Edits to a nanobody against the PqqD family peptide modification chaperone of Allosaccharopolyspora coralli

The target is a PqqD family peptide modification chaperone from Allosaccharopolyspora coralli. Both chains are numbered sequentially as shown.

Target sequence: MKVNLCRHVTHSAFPDGSAVLLDGKAGRYWQLNETGNLMLKHLLSGQSATETARLMGSELPVSPAQLEHDLAILITQLESANLVRRKK

Starting nanobody, the first reference: DVQLVESGGGLVQPGGSLRLSCAASGDTLSLYNMGWYRQAPGKQRELVATISAYGSTNYADSVKGRFTISRDNAKNTVYLQMNSLRPEDTAVYYCNAKNKFGISPNGDYWGQGTLVTVSS

The predicted pose of the binder on its target:
């Protein structure tokens, strides 16, 4: 599954691995911790949820299947906040 | 959204033990990083212990070796086992849930708090 940032959203990363998404139209900030930001970066680069889960599963005590489920949840949460949109 | 209800507080003598519970409803705890915070009268709320959605724990220096945080996702509950209690541990204890991805402003979810009093 691939996603893009919505047009009015800017992604800014911090040195600790966390990030903010600026909704330039609404003038609001949305935070992500290091885990959420890493997931989003992989998805924005065009990697599949399966590939992302495999890569992250080598660094976390969590199965790739659970990580793939978590990636789908993240996308749904960001989409509900109008920060990303799915590509067909 | 998740709702959190703490229980298990009470009056205990120094050196005693209590086990706090935080029952979650409305959502599954597997989606959250969980924590216990406390606020003593006249003080700012402070972090006591955290447990990530993936099981990693962290403790404030003042409670290391005495308190243990745990989670039981099947019961949708987080616990704080408090041993070797001291008068300085007297506070209202709050359960906290944060989205496992850190997404804000969905924000934190807080319980109502449970009072722990440690006095002779």
């Amino acid at each position: 599954m691939k996603v893009n940032l919505c047009r009015h959203v800017t992604h800014s990363a911090f040195p600790d691995g966390s990030a903010v998404l600026l909704d330039g139209k609404a003038g609001r900030y949305w935070q992500l911790n290091e885990t959420g930001n890493l997931m989003l970066k992989h998805l924005l680069s065009g990697q599949s949820a399966t590939e992302t889960a495999r890569l992250m599963g080598s660094e976390l005590p969590v199965s790739p299947a659970q990580l793939e489920h978590d990636l789908a949840i993240l996308i749904t949460q960001l989409e509900s906040a109008n920060l990303v949109r799915r590509k067909k | 959204d998740v709702q959190l209800v703490e229980s298990g507080g009470g009056l205990v003598q120094p050196g005693g033990s209590l086990r706090l519970s935080c029952a979650a409803s409305g959502d599954t705890l597997s989606l959250y990083n969980m924590g216990w915070y406390r606020q003593a009268p006249g003080k700012q709320r402070e972090l006591v212990a955290t447990i990530s959605a993936y099981g990693s724990t962290n403790y404030a220096d003042s409670v290391k070796g005495r308190f243990t945080i745990s989670r039981d996702n099947a019961k949708n509950t987080v616990y704080l086992q408090m041993n070797s209690l001291r008068p300085e541990d007297t506070a209202v204890y709050y359960c906290n849930a944060k989205n496992k991805f850190g997404i804000s402003p969905n924000g934190d979810y807080w319980g109502q708090g449970t009072l722990v009093t440690v006095s002779s």

No laboratory measurements stand behind this page: the structures and the effects on binding are all computed predictions.

Round 1 combines p.Tyr54Arg in CDR2 with p.Asn106Thr in CDR3. The pair is predicted to bind worse than the starting nanobody, which stays the reference. In the reference, binder Tyr54 lies against target Val62 and hydrogen-bonds to target Asp70, while Asn106 has no steady contact. Neither new residue is placed with confidence. Arginine could in principle attract the acidic Asp70, but it lacks the aromatic ring that covers Val62, and this may be the cost.

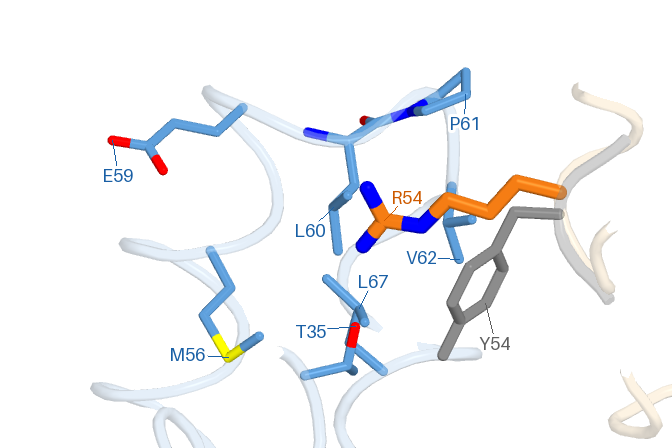
Close-up of p.Tyr54Arg laid onto the earlier design's pose, with the old side chain in gray, the new one in orange and target residues including Val62 and Leu67 in blue. The close-ups each come from a single predicted structure, whose polar contacts are dashed; the discussion ignores those that don't recur across predictions.

Round 2 tries p.Tyr54Asn together with p.Ile103Thr in CDR3. Predicted affinity falls, and neither edit is kept. Binder Ile103 normally sits against Leu32, Gln77 and Leu78 of the target, a largely hydrophobic patch. Threonine is more polar than isoleucine, and asparagine gives up the ring of Tyr54, so either change could plausibly hurt. The model is unsure where both new side chains go, and the round cannot separate their effects.

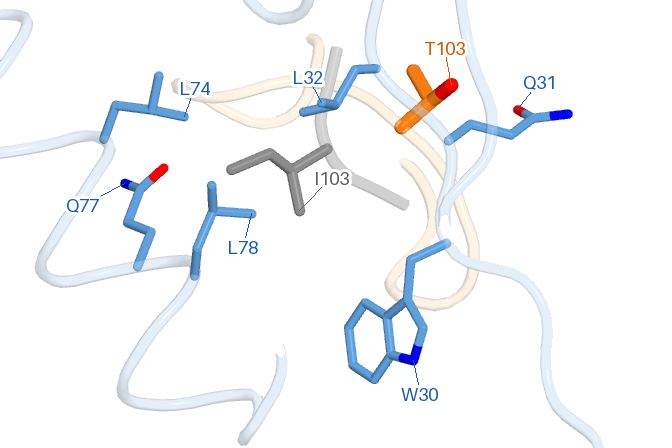
Close-up of p.Ile103Thr laid onto the earlier design's pose, near target Leu32, Gln77 and Leu78.

Round 3 pairs p.Tyr54Ser with p.Lys100Ile, the latter in CDR3. Together they are predicted to be deleterious, so the reference is unchanged. Binder Lys100 forms a salt bridge with target Asp70, and its backbone hydrogen-bonds to target Asn33. Isoleucine has no charge to offer Asp70, and serine is too small to replace the tyrosine ring. Both losses fall around Asp70, which may explain the result, though the new residues are not confidently positioned.

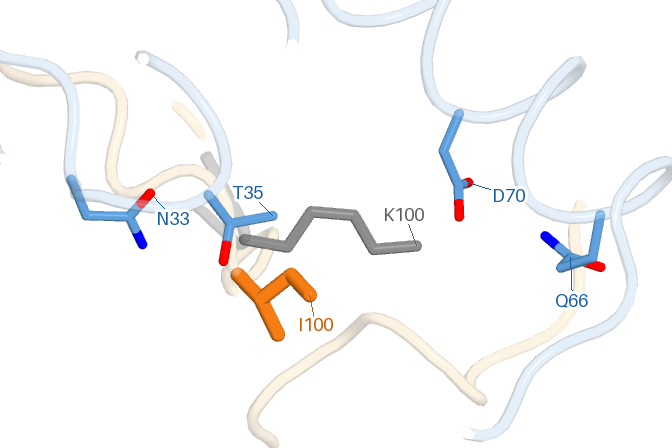
Close-up of p.Lys100Ile, with target Asn33, Gln66 and Asp70 drawn.

Round 4 brings in p.Asn33Ile in CDR1 and p.Gly102Glu in CDR3. The double variant is expected to reduce affinity, and the starting nanobody remains the reference. Binder Asn33 only grazes the target's own Asn33. Binder Gly102 makes similarly light contact with target Gln31, Leu32 and Asn33. With so little contact to lose, crowding is a more likely cause: glutamate puts a long, charged side chain where there was none. The uncertain placement of both residues leaves this open.

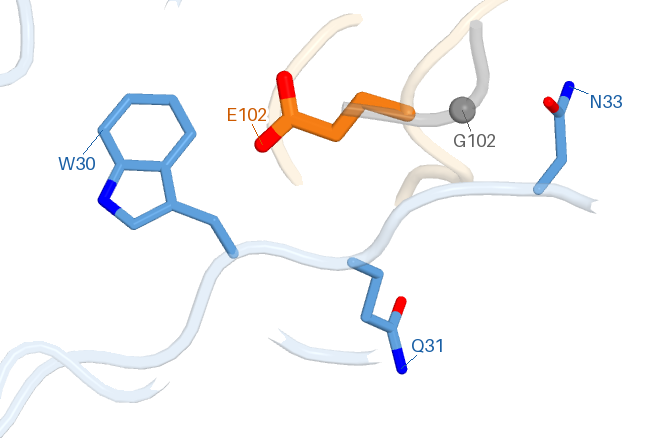
Close-up of p.Gly102Glu beside target Trp30, Gln31 and Asn33.

Round 5 changes two CDR3 residues, p.Phe101His and p.Ile103Tyr. The combination is predicted to bind worse and is dropped. Binder Phe101 reaches Gly36, Met39, Asp70, Ile73 and Leu74 of the target, and its backbone pairs with that of target Asn33. Histidine is more polar than phenylalanine, a poor match for the hydrophobic members of that group, while tyrosine at 103 is bulkier than isoleucine. Neither residue settles into a reliable position, and the blame cannot be divided.

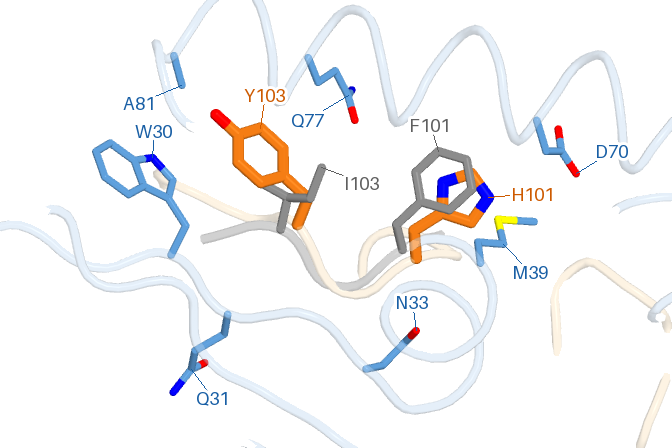
Close-up of p.Phe101His and p.Ile103Tyr, with target Met39, Asp70 and Gln77 among the residues drawn.

Round 6 joins p.Ser30Gly in CDR1 to p.Phe101Tyr in CDR3. Predicted affinity drops again, leaving the reference as it was. Binder Ser30 has no steady contact with the target, so there is little there for glycine to disturb directly. Tyrosine keeps the aromatic ring of Phe101 but adds a polar hydroxyl, which may sit badly beside target Ile73 and Leu74 in this setting. The model gives no dependable position for either residue.

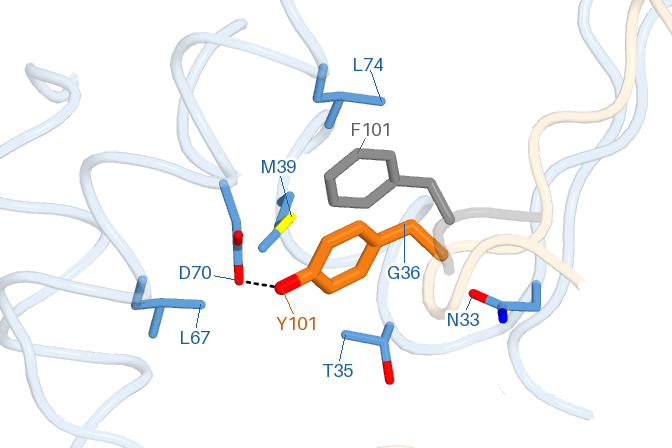
Close-up of p.Phe101Tyr, with target Met39, Asp70 and Leu74 among the residues drawn.

Round 7 returns to two positions with p.Asn33Leu and p.Gly102Ala. This pair, too, is predicted to be deleterious and is not carried forward. Alanine is the smallest step up from glycine, yet the outcome resembles that of glutamate at 102. That would fit a tight spot beside target Gln31, Leu32 and Asn33, but the change at binder residue 33 is an equally possible cause. Both new residues are modelled without confidence.

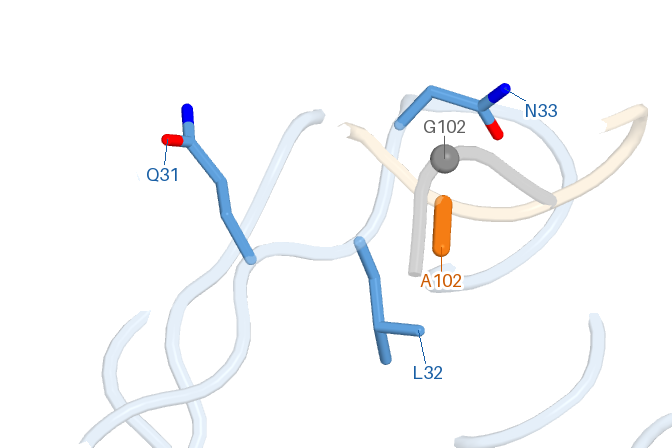
Close-up of p.Gly102Ala, with target Gln31, Leu32 and Asn33 drawn.

Round 8 makes one edit, p.Phe101Leu. It is predicted to bind worse than the reference, and here the effect belongs to this residue alone. Leucine is hydrophobic, as phenylalanine is, but it has no aromatic ring. The likely reading is that hydrophobicity by itself is not enough among target Met39, Ile73 and Leu74, although the model does not fix the leucine's position.

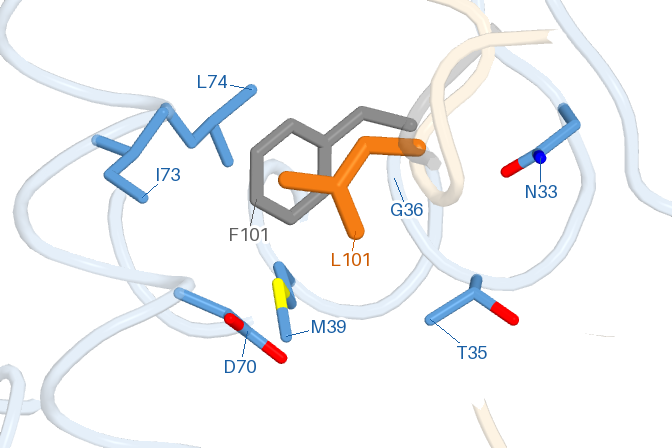
Close-up of p.Phe101Leu, with target Met39, Ile73 and Leu74 among the residues drawn.

Round 9 couples p.Ile103Leu with p.Pro105Gln, both in CDR3. The pair is predicted to bind better, and both edits enter the reference. Leu103 keeps the contacts with target Leu32, Gln77 and Leu78 and adds Trp30. Gln105 still touches Trp30, as proline did, and gains a hydrogen bond to target Arg28. A polar side chain in place of proline plausibly helps there, but the two edits arrive together and their shares are unknown.

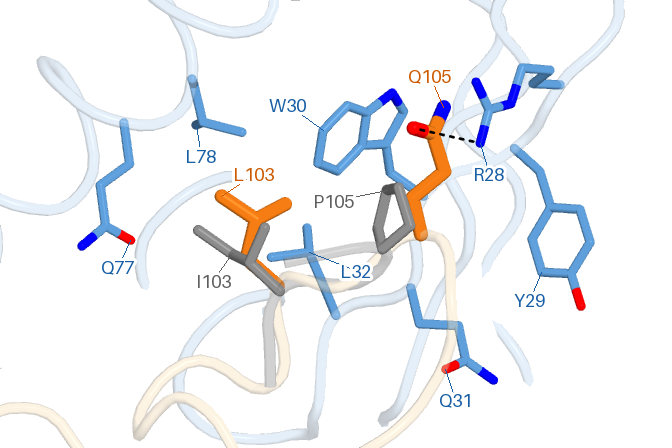
Close-up of p.Ile103Leu and p.Pro105Gln, with target Arg28, Trp30, Leu32 and Leu78 among the residues drawn.

Round 10 tests p.Phe101Tyr by itself on the new reference. Predicted affinity falls by a wide margin, and Phe101 stays. In this reference the phenylalanine touches target Met39, Asp70, Ile73, Leu74 and Gln77. Since tyrosine retains the ring, the added hydroxyl is the natural suspect, a polar group next to mostly hydrophobic neighbors. Tyr101 has no trustworthy placement, so the contacts cannot confirm this.

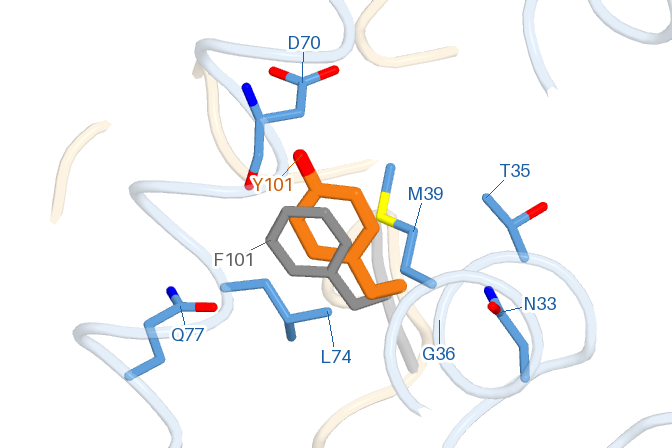
Close-up of p.Phe101Tyr, with target Met39, Asp70, Leu74 and Gln77 among the residues drawn.

Round 11 isolates p.Lys100Ile. The edit is expected to reduce affinity, and the lysine is retained. This time the new residue is well placed: Ile100 keeps the backbone hydrogen bond to target Asn33 and still touches Asp70, but the salt bridge is gone. Gln105 also loses its packing against target Arg28. Losing the charge pairing with Asp70 is the simplest explanation.

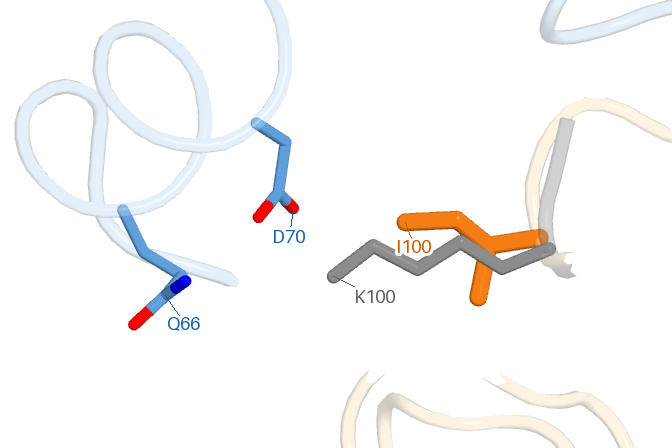
Close-up of p.Lys100Ile, with target Gln66 and Asp70 drawn.

Round 12 examines p.Phe101His alone. It is predicted to be strongly deleterious, so the reference does not move. Histidine has a smaller, more polar ring than phenylalanine, which probably suits target Met39, Ile73 and Leu74 less well. As with tyrosine at this position, the model offers no confident placement.

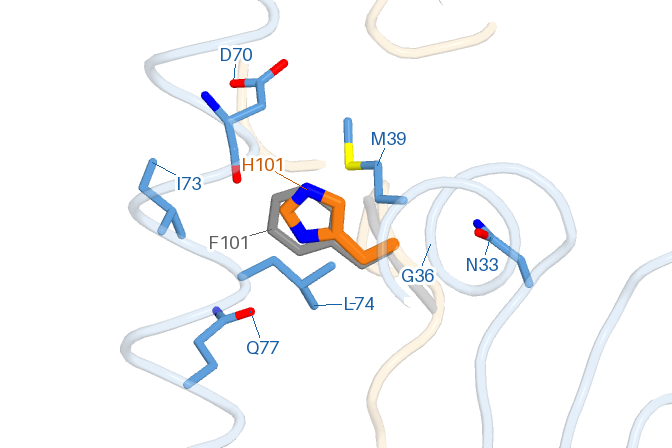
Close-up of p.Phe101His, with target Met39, Ile73, Leu74 and Gln77 among the residues drawn.

Round 13 puts p.Asn99His and p.Phe101Tyr together in CDR3. The double variant is predicted to bind better and becomes the reference. His99 keeps the hydrogen bond to target Gln77 that Asn99 made. Tyr101 keeps the backbone pairing with target Asn33, hydrogen-bonds to Asp70, and now lies against Thr35, Gly36, Met39 and Asp70 instead of Ile73 and Leu74. In CDR1, Ser30 picks up Ile73, and Leu31 picks up Asp70 and Leu74. Some contacts from Lys100, Leu103 and Gln105 are lost. Tyrosine alone did badly in round 10, so its benefit appears to depend on histidine at 99; the contacts do not show why, and His99 is untested alone.

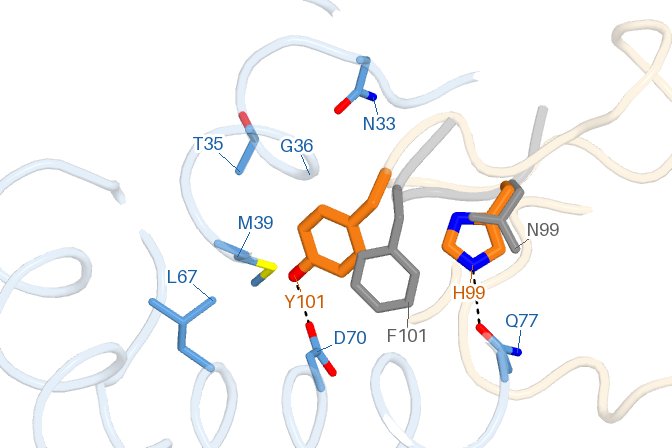
Close-up of p.Asn99His and p.Phe101Tyr, with target Thr35, Met39, Asp70 and Gln77 among the residues drawn.

Round 14 revisits p.Lys100Ile, again as a single edit. In this background it is predicted to be beneficial, and Ile100 joins the reference. The salt bridge to target Asp70 disappears, while the backbone hydrogen bond to target Asn33 remains and binder Asp27 gains a hydrogen bond to target Gln77. The same edit was unfavorable in round 11. One possible difference is that Tyr101 now hydrogen-bonds to Asp70, making the lysine's charge less necessary.

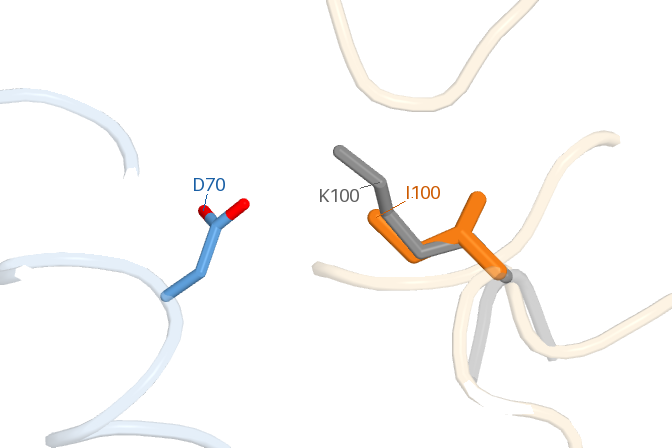
Close-up of p.Lys100Ile, with target Asp70 drawn.

Round 15 sets p.Tyr54Lys in CDR2 beside p.Gly102Thr in CDR3. Predicted affinity falls steeply, and both are discarded. Tyr54 now touches target Val62, Gln66 and Asp70 and hydrogen-bonds to Asp70. Lysine brings a positive charge but no ring, much as arginine did in round 1. Threonine adds bulk at a glycine, so it may contribute as well. Neither is placed reliably.

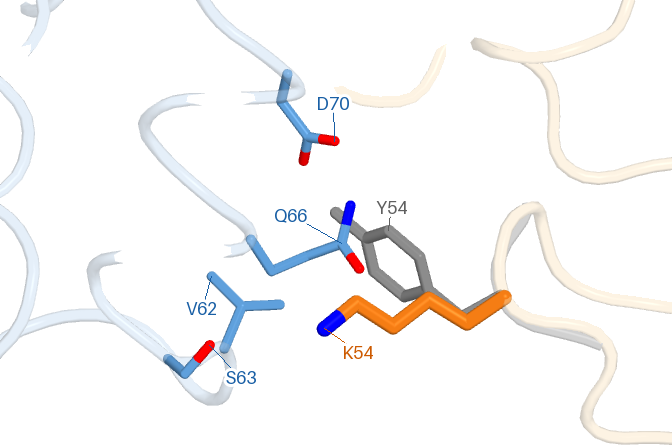
Close-up of p.Tyr54Lys laid onto the earlier design's pose, with target Val62, Gln66 and Asp70 among the residues drawn.

Round 16 combines p.Ser30Phe in CDR1 with p.Tyr101Leu in CDR3. The pair is predicted to bind far worse, and the reference holds. Leucine has neither the ring of Tyr101 nor a polar group to hydrogen-bond with target Asp70, which is a plausible source of the loss. Phenylalanine at 30 replaces a small residue that touches target Ile73, and it could also be at fault, as neither position is modelled with confidence.

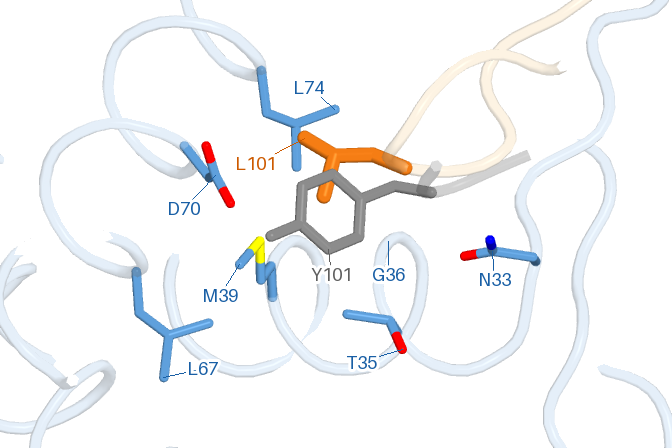
Close-up of p.Tyr101Leu, with target Thr35, Met39 and Asp70 among the residues drawn.

Round 17 pairs p.Leu31His in CDR1 with p.Leu103Phe in CDR3. It is expected to reduce affinity greatly, so neither edit is kept. His31 holds on to target Ile73 but loses Asp70 and Leu74, in keeping with its greater polarity. Phe103 actually touches more of the target than leucine did, adding Leu74, Gln77 and Leu83. Meanwhile, contacts from Asp27, Ser30 and Tyr54 are lost. More contact at one residue evidently does not guarantee a better prediction.

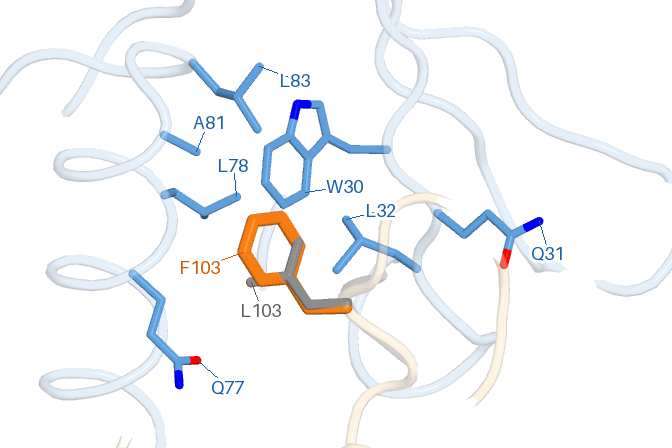
Close-up of p.Leu103Phe, with target Trp30, Leu32, Leu78 and Leu83 among the residues drawn.

The best design overall is the reference from round 14, predicted to bind far better than the starting nanobody. It carries p.Asn99His, p.Lys100Ile, p.Phe101Tyr, p.Ile103Leu and p.Pro105Gln.

Best design: DVQLVESGGGLVQPGGSLRLSCAASGDTLSLYNMGWYRQAPGKQRELVATISAYGSTNYADSVKGRFTISRDNAKNTVYLQMNSLRPEDTAVYYCNAKHIYGLSQNGDYWGQGTLVTVSS

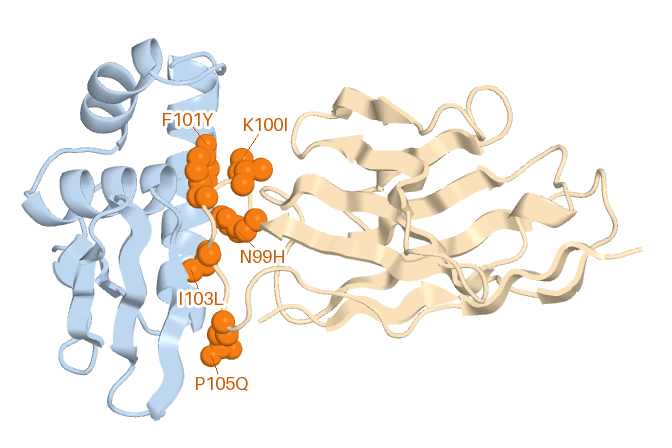
The whole complex, with the target in pale blue, the nanobody in pale orange and the side chains that differ from the start as orange spheres.

What this target wants, as far as the predictions go, is a CDR3 that runs along target residues 30 to 39 and reaches Asp70, supported by CDR1 and CDR2. At position 101 they favor an aromatic residue: phenylalanine with Asn99, tyrosine once His99 is present. Leucine and histidine are disfavored there. At 103 they favor a medium-sized hydrophobic side chain, leucine in the best design, against Trp30, Leu32 and Leu78; threonine, tyrosine and phenylalanine all appear only in losing pairs, so the case against each is suggestive. Glutamine at 105 is favored only as leucine's partner.

Tyrosine at 54 looks worth keeping for its ring and its hydrogen bond to Asp70. Arginine, asparagine, serine and lysine all do worse there, though always alongside another edit. Glycine at 102 is best left alone on similar evidence, and so is leucine at 31, on a single paired trial. Position 100 depends on its surroundings: lysine is favored beside Phe101, isoleucine beside His99 and Tyr101. The broader lesson is to retest an edit when its neighbors change, and not to judge it by charge or contact alone.